# Substitutions in a minibinder against a Hydrogenimonas beta-lactamase

The target is a beta-lactamase from Hydrogenimonas, possibly a single domain of the full protein. The site is a mostly helical surface that mixes nonpolar and charged side chains.

Target sequence: MKKALLALLVLTPSLLFSSYFSDGIRAYKSGDYTKAKEMLQKAVDKEGAQQAYFLLGLIYLKGKGVNRDLSKARIYLQKAVAFGNARAKCFLAEAKILSKRADKKELLGLLKEGRENGAGECTAIAAKYNIPL

Starting minibinder, 63 residues: MTKEEKAWLKELKKLAREFKKADKTDGKKADKLEKEIFKLLPQLPGNLSNAEAFKEVIKVLNQ

Backbone model:
């Protein structure tokens, strides 16, 4: 009895990542964005894998495997920012630029903060849209 | 759900519907509504789950 409980507690490193989240990442990397979206949504819904919000935001931002939806992209990316994802700040700024949703002060804040927290994507996005940092 | 939790969730979903509508025609209003959604989300009453509340926002956007 007690040894069986300890065996259940010594589960593989997969307890650090959801099975749906891992499948979602794998599908995203392989370009199967329809499957990636499905798996990442299940990771959020069934497993509480909040790190999936970032890739869901990117899927809608880029319109890969789905029609681009800048409203959903901003909502998902803002959720990822709330969980401390520095890269999400960069792509949230891009989503706001594309949807004409932010003033310059807000855009600069997102891009500078993401860069300061190690997200090199913020510099690339700033350059792409001619925003001096 | 308690009466308080139901009222809170109703307000969150109302903001999401207004955001969806404004996002097509009034970018400043949409940006303000987006900020209101993310201001309200962490003010969960009682035992409501943040993840479940956010799921309701996404459901509205999917309609």

All structures and outcomes are computed rather than measured, with each change in binding reflecting how a model judges the predicted interface.

Initially, binder Phe19, Phe38, Phe54 and Leu61 gather around target Ile75, while binder Asp23, Asp31 and Glu34 pair with basic side chains. Each candidate is made from, and compared with, the template, meaning the best design so far. Target residues are labelled as such, and all others belong to the binder.

## 1. Glu34 to Leu and Asn50 to Thr

Changing Glu34 to Leu and Asn50 to Thr gives a poorer predicted binder. In helix 2, Leu34 keeps the contact with target Ile75 but cannot form glutamate's salt bridges to target Arg74 and Lys96. In helix 3, Thr50 only grazes target Lys79, to which asparagine makes a hydrogen bond. Either polar loss could be responsible, and the starting design remains the template.

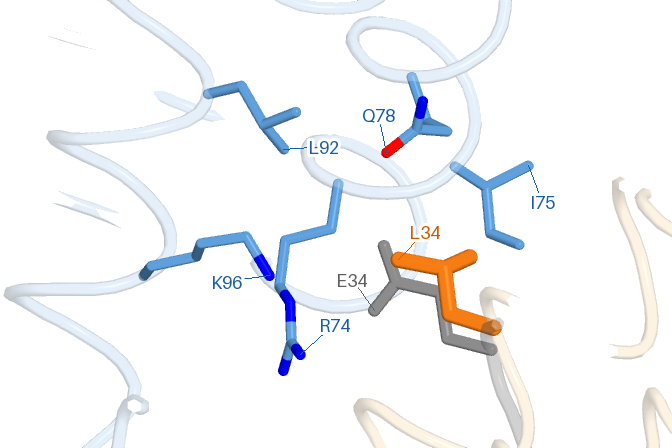
Glu34 to Leu, with the old side chain in gray, the new one in orange, and target Arg74, Ile75 and Lys96 among the residues in blue. Here and below, any dashes link polar atoms that lie close in one sampled model; only those that persist from model to model count as bonds in the text.

## 2. Asp23 to Tyr and Ala30 to Val

With Asp23 to Tyr and Ala30 to Val, the candidate comes out far behind in the prediction. In the template, Asp23 of helix 1 hydrogen-bonds to target Ser71 and pairs with target Arg74 and Arg101, while Ala30 just brushes the latter. The candidate cannot be placed reliably, so its contacts are unknown and neither substitution can be singled out.

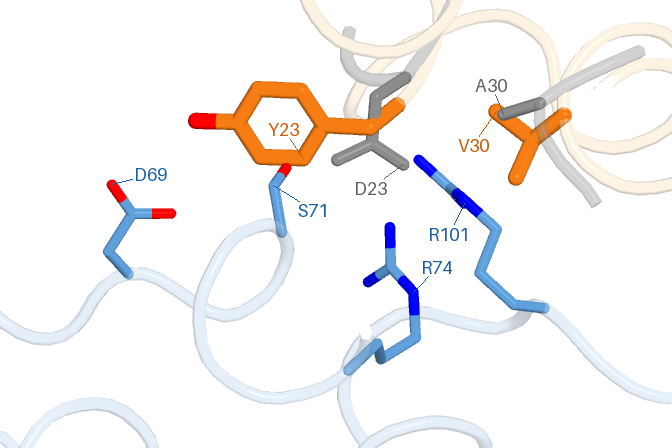
Asp23 to Tyr and Ala30 to Val, overlaid on the template pose near target Ser71, Arg74 and Arg101.

## 3. Phe19 to Gln and Phe38 to Asn

The candidate carrying Phe19 to Gln and Phe38 to Asn is expected to be a much weaker binder. Phe19 in helix 1 rests against target Ser71 and Ile75, and Phe38 in helix 2 against target Ile75, Gln78 and Lys79. No dependable pose emerges with the amides. Exchanging both rings at once may strip too much nonpolar cover from target Ile75.

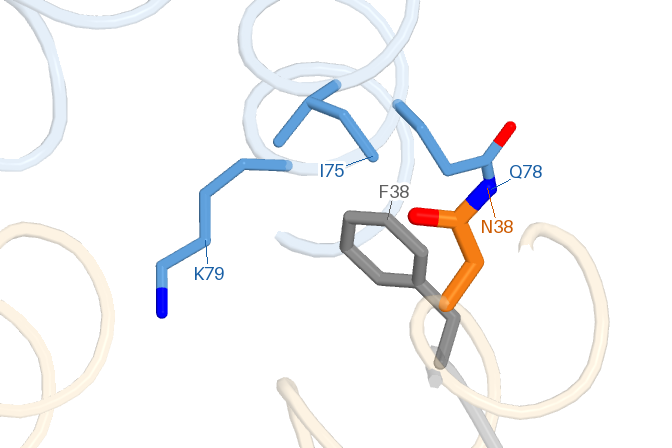
Phe38 to Asn beside target Ile75, Gln78 and Lys79.

## 4. Phe38 to Ala and Lys55 to Glu

Phe38 to Ala together with Lys55 to Glu makes a far poorer predicted binder. Alanine removes the ring beside target Ile75, and glutamate reverses the charge of a helix 3 residue lying against target Asp45. Lost packing and charge repulsion are both plausible causes, though the new arrangement is too uncertain to confirm either.

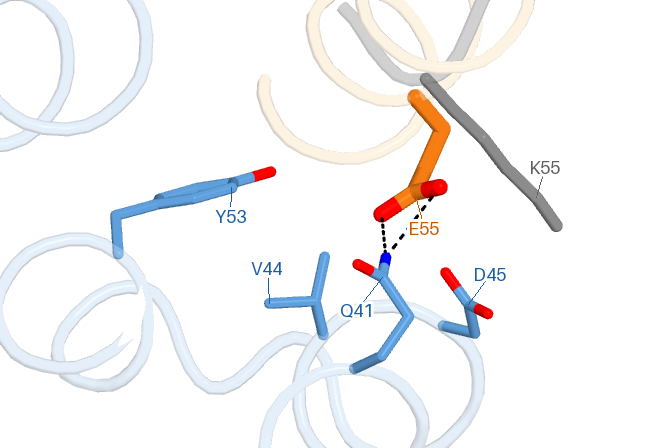
Lys55 to Glu with target Val44, Asp45 and Tyr53.

## 5. Gly27 to Lys and Glu34 to Lys

The prediction puts Gly27 to Lys with Glu34 to Lys far behind the template. Gly27 of helix 2 sits at the edge of target Arg101, and Glu34 pairs with target Arg74 and Lys96. The new contacts are unresolved, but this basic patch would probably repel added lysines.

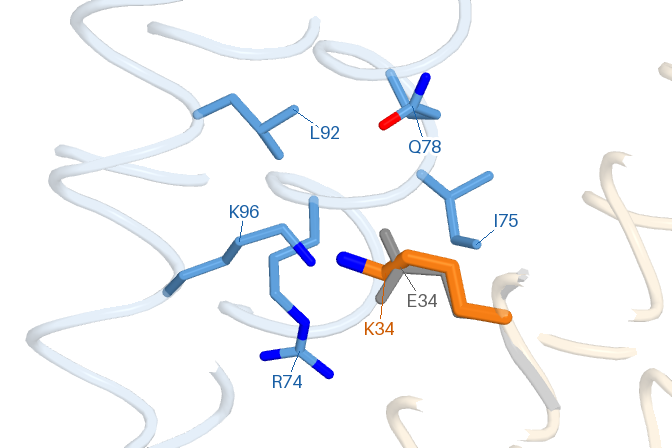
Glu34 to Lys, superimposed on the template pose by target Arg74, Ile75 and Lys96.

## 6. Gly27 to Asp and Phe54 to Leu

A much weaker binder is expected from Gly27 to Asp and Phe54 to Leu. Gly27 makes little contact, whereas Phe54 of helix 3 nestles among target Tyr53, Ile75, Tyr76 and Lys79. The smaller leucine may fill that space poorly, but without a trustworthy pose an effect of Asp27 cannot be excluded.

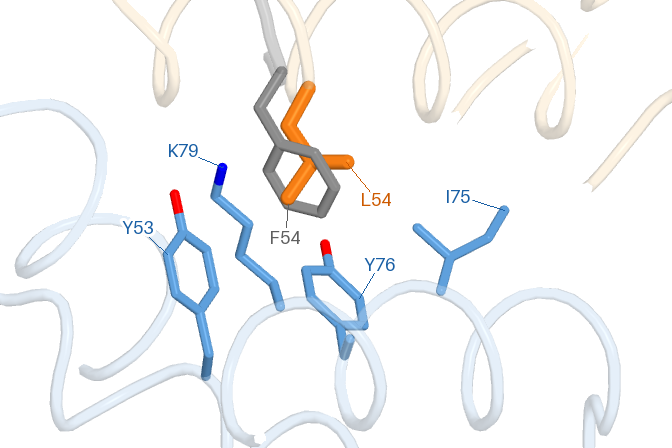
Phe54 to Leu among target Tyr53, Ile75, Tyr76 and Lys79.

## 7. Lys55 to Asn and Val57 to Glu

Combining Lys55 to Asn with Val57 to Glu yields a far poorer predicted binder. The template's Lys55 lies against target Asp45, and Val57 lightly meets target Ile75. The candidate's placement is uncertain. It may suffer from losing a positive charge beside an acid, or from bringing a carboxylate toward a nonpolar surface.

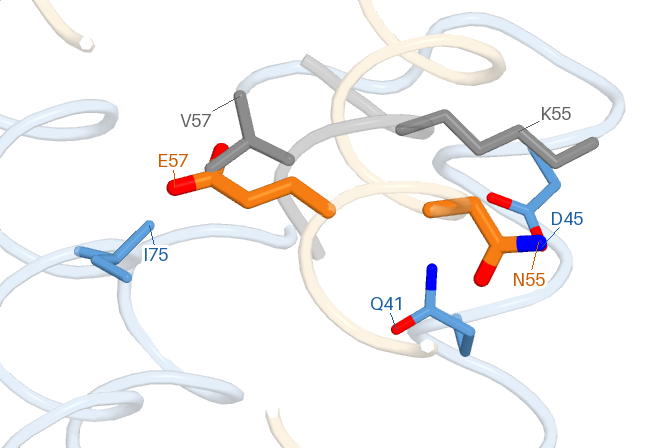
Lys55 to Asn and Val57 to Glu with target Gln41, Asp45 and Ile75.

## 8. Leu61 to Glu and Asn62 to Gln

Leu61 to Glu and Asn62 to Gln leave the candidate far behind in the prediction. Near the end of helix 3, Leu61 leans on target Lys72 and Ile75, and Asn62 hydrogen-bonds to the same lysine. The model finds no convincing arrangement, perhaps because nonpolar packing is lost or the longer amide fits badly. The starting design is still the template.

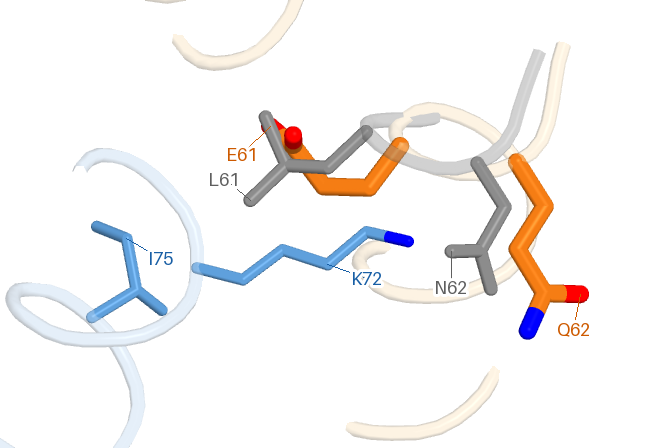
Leu61 to Glu and Asn62 to Gln, overlaid on the template pose at target Lys72 and Ile75.

## 9. Asp23 to Trp and Asn62 to Asp

With Asp23 to Trp and Asn62 to Asp, the candidate is expected to be a much stronger binder. Trp23 gives up aspartate's salt bridges and spreads its ring over target Leu70, Ser71 and Ser99. Asp62 turns the hydrogen bond with target Lys72 into a salt bridge. Elsewhere, Asp31 gains a salt bridge to target Arg74, and Glu34 loses contact with target Ile75.

Both the broad indole surface and the new charge pairing may contribute. Tyrosine at position 23, tried alongside Val30, fares very differently, so an aromatic ring there is no guarantee. This candidate becomes the template.

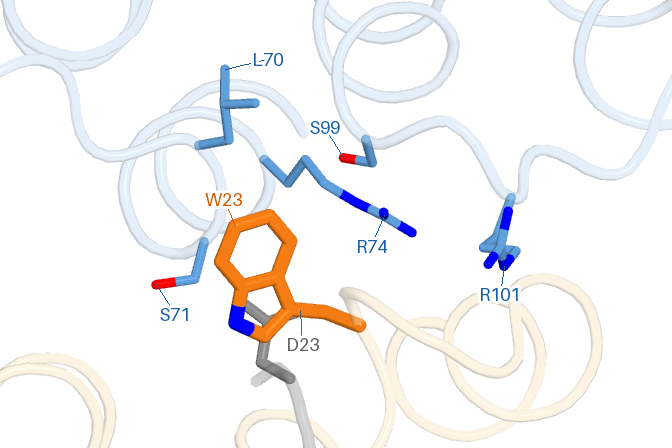
Asp23 to Trp with target Leu70, Ser71, Arg74, Ser99 and Arg101.

## 10. Lys28 to Tyr and Asp31 to Glu

Introducing Lys28 to Tyr and Asp31 to Glu produces a far poorer predicted binder. In helix 2, Lys28 scarcely reaches target Arg101, while Asp31 pairs with target Arg74. Glutamate preserves the charge, so its extra length or the change to tyrosine may be at fault. No reliable pose is available to distinguish them.

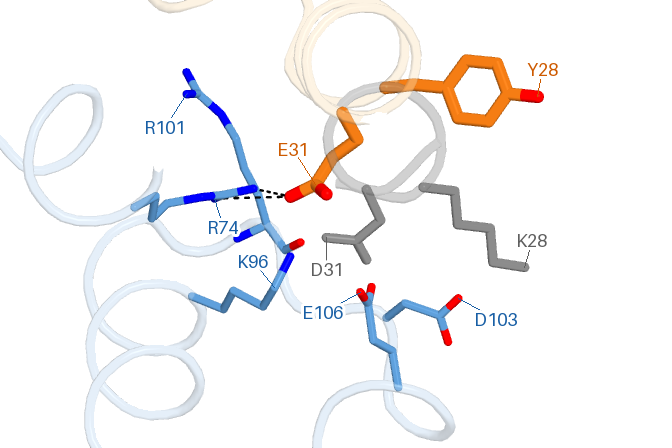
Asp31 to Glu and Lys28 to Tyr near target Arg74, Lys96 and Arg101.

## 11. Asp31 to Met and Glu34 to Asp

Asp31 to Met plus Glu34 to Asp comes out far behind in the prediction. Both original acids form salt bridges with target Arg74. Methionine removes one charge and aspartate shortens the reach of the other, which plausibly loosens the hold on that arginine, although the new contacts cannot be assigned.

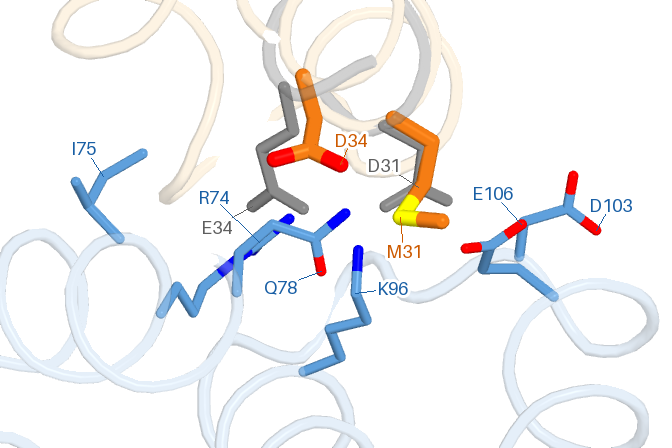
Glu34 to Asp and Asp31 to Met, laid onto the template pose near target Arg74, Lys96 and Glu106.

## 12. Phe38 to Trp and Ile58 to Arg

The candidate with Phe38 to Trp and Ile58 to Arg is expected to be a much weaker binder. Phe38 covers target Ile75, Gln78 and Lys79, and Ile58 of helix 3 sits against target Tyr76. A larger ring could crowd the interface, and arginine could be costly to bury. The modelled complex is too doubtful to show either.

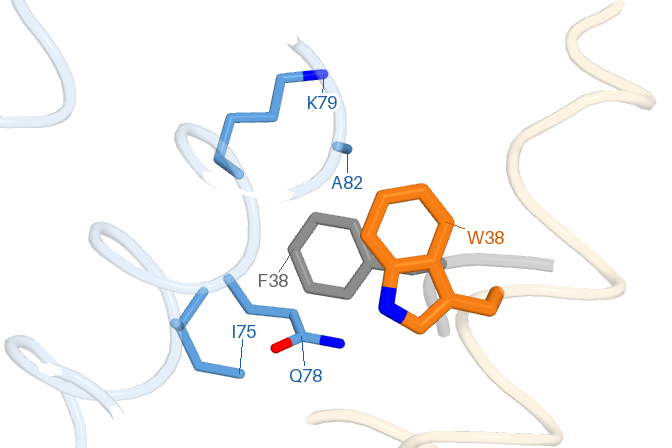
Phe38 to Trp, superimposed on the template pose beside target Ile75, Gln78, Lys79 and Ala82.

## 13. Trp8 to Tyr and Gly27 to Pro

Trp8 to Tyr and Gly27 to Pro give a better predicted binder. Position 8 in helix 1 has no persistent target contact with either side chain. Pro27 rests against target Arg101, which glycine hardly reaches. Its compact, uncharged ring may supply useful packing and stiffen the beginning of helix 2, though Tyr8 could also act indirectly. Both substitutions enter the template.

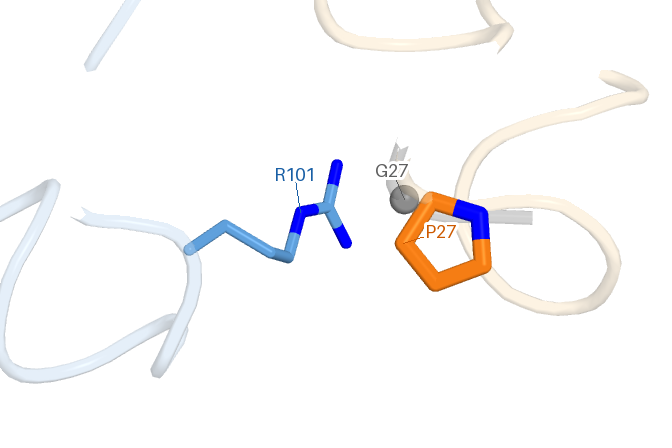
Gly27 to Pro beside target Arg101, with the earlier binder laid onto the new pose.

## 14. Glu34 to Ala and Ile58 to Asn

In the prediction, Glu34 to Ala with Ile58 to Asn falls far behind. Glu34 lies along target Arg74 and pairs with its charge, while Ile58 contacts target Tyr76. The candidate has no well-defined placement, but alanine cannot keep the salt bridge, and asparagine is probably a worse partner for the aromatic ring.

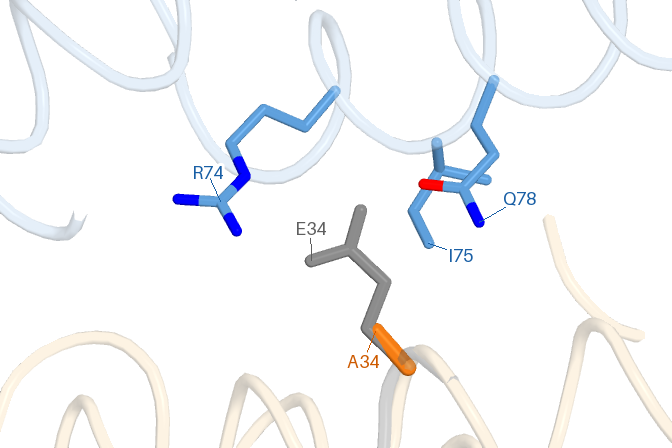
Glu34 to Ala, overlaid on the template pose with target Arg74, Ile75 and Gln78.

## 15. Asn50 to Asp and Ala51 to Val

A stronger binder is expected from Asn50 to Asp and Ala51 to Val. Asp50 replaces the hydrogen bond to target Lys79 with a salt bridge, echoing the change at position 62. Ala51 only skims target Tyr53, whereas Val51 settles against target Gln50. Charge pairing, added packing or both may explain the gain, and the pair is carried forward.

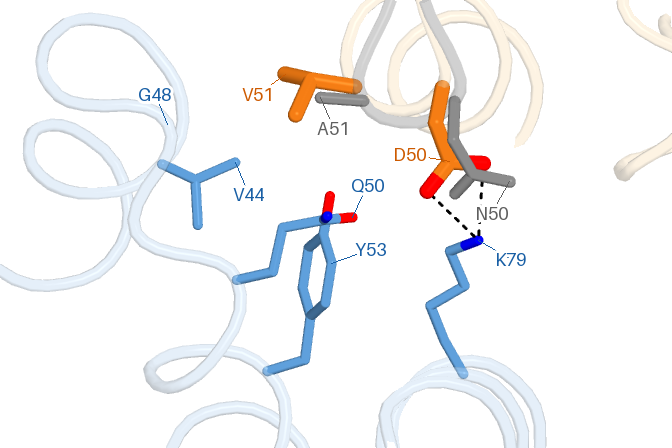
Ala51 to Val and Asn50 to Asp with target Gln50, Tyr53 and Lys79.

## 16. Phe38 to Asn and Ile58 to Met

Phe38 to Asn with Ile58 to Met comes out about level with the template in the prediction. Asn38 keeps the contact with target Gln78 but loses target Ile75 and Lys79. Met58 retains target Tyr76 and also reaches target Lys72 and Ile75, while Leu61 slips away from target Ile75.

Methionine may compensate for the missing ring. The contrast with candidate 3, which also carries Asn38, could equally reflect the retained Phe19 or the substitutions adopted since. The template is unchanged.

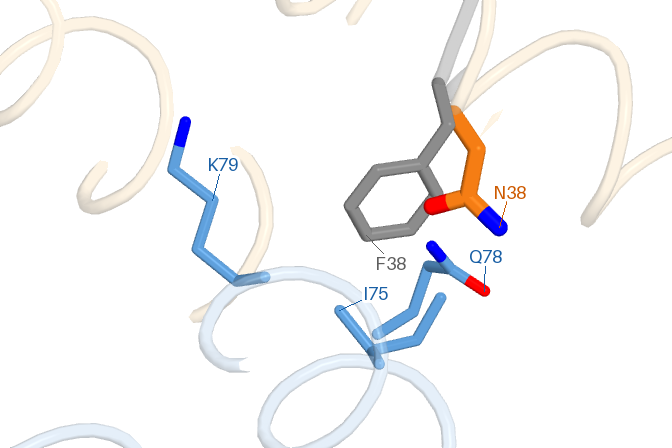
Phe38 to Asn next to target Ile75, Gln78 and Lys79.

## The final design and what the target favors

Candidate 15 is the best overall and a far better predicted binder than the start. It carries Trp8 to Tyr, Asp23 to Trp, Gly27 to Pro, Asn50 to Asp, Ala51 to Val and Asn62 to Asp.

Final sequence: MTKEEKAYLKELKKLAREFKKAWKTDPKKADKLEKEIFKLLPQLPGNLSDVEAFKEVIKVLDQ

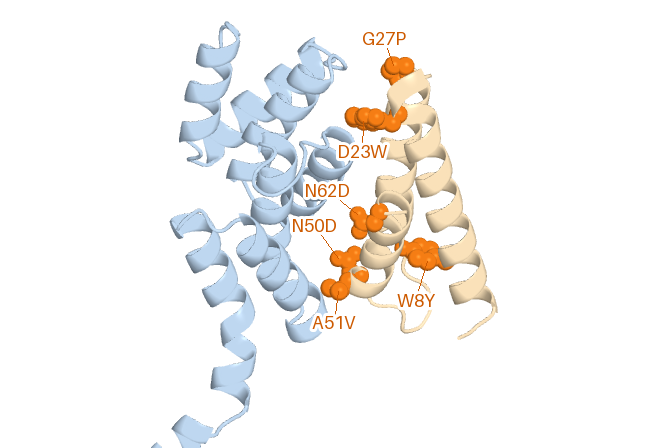
The whole final complex, with the target in pale blue, the binder in pale orange and side chains that differ from the start as orange spheres.

Because the substitutions come in pairs, preferences at single positions are inferences. The predictions favor a nonpolar core around target Ile75 and Tyr76, supplied by Phe19, Phe38, Phe54, Ile58 and Leu61, with Asn38 tolerated alongside Met58. They also favor packing at the rim, with a broad Trp23 over target Leu70, Ser71 and Ser99, a compact Pro27 against target Arg101, and Val51 against target Gln50.

Around this core, the predictions favor complementary charges. Asp31 and Glu34 engage target Arg74, with Asp31 also reaching target Arg101. Asp50 pairs with target Lys79, Asp62 with target Lys72, and Lys55 with target Asp45. They disfavor designs that remove or resize the acids at positions 31 and 34, add lysines facing the basic patch, give up Lys55, shrink Phe54, or put polar or charged side chains at positions 19, 57, 58 and 61.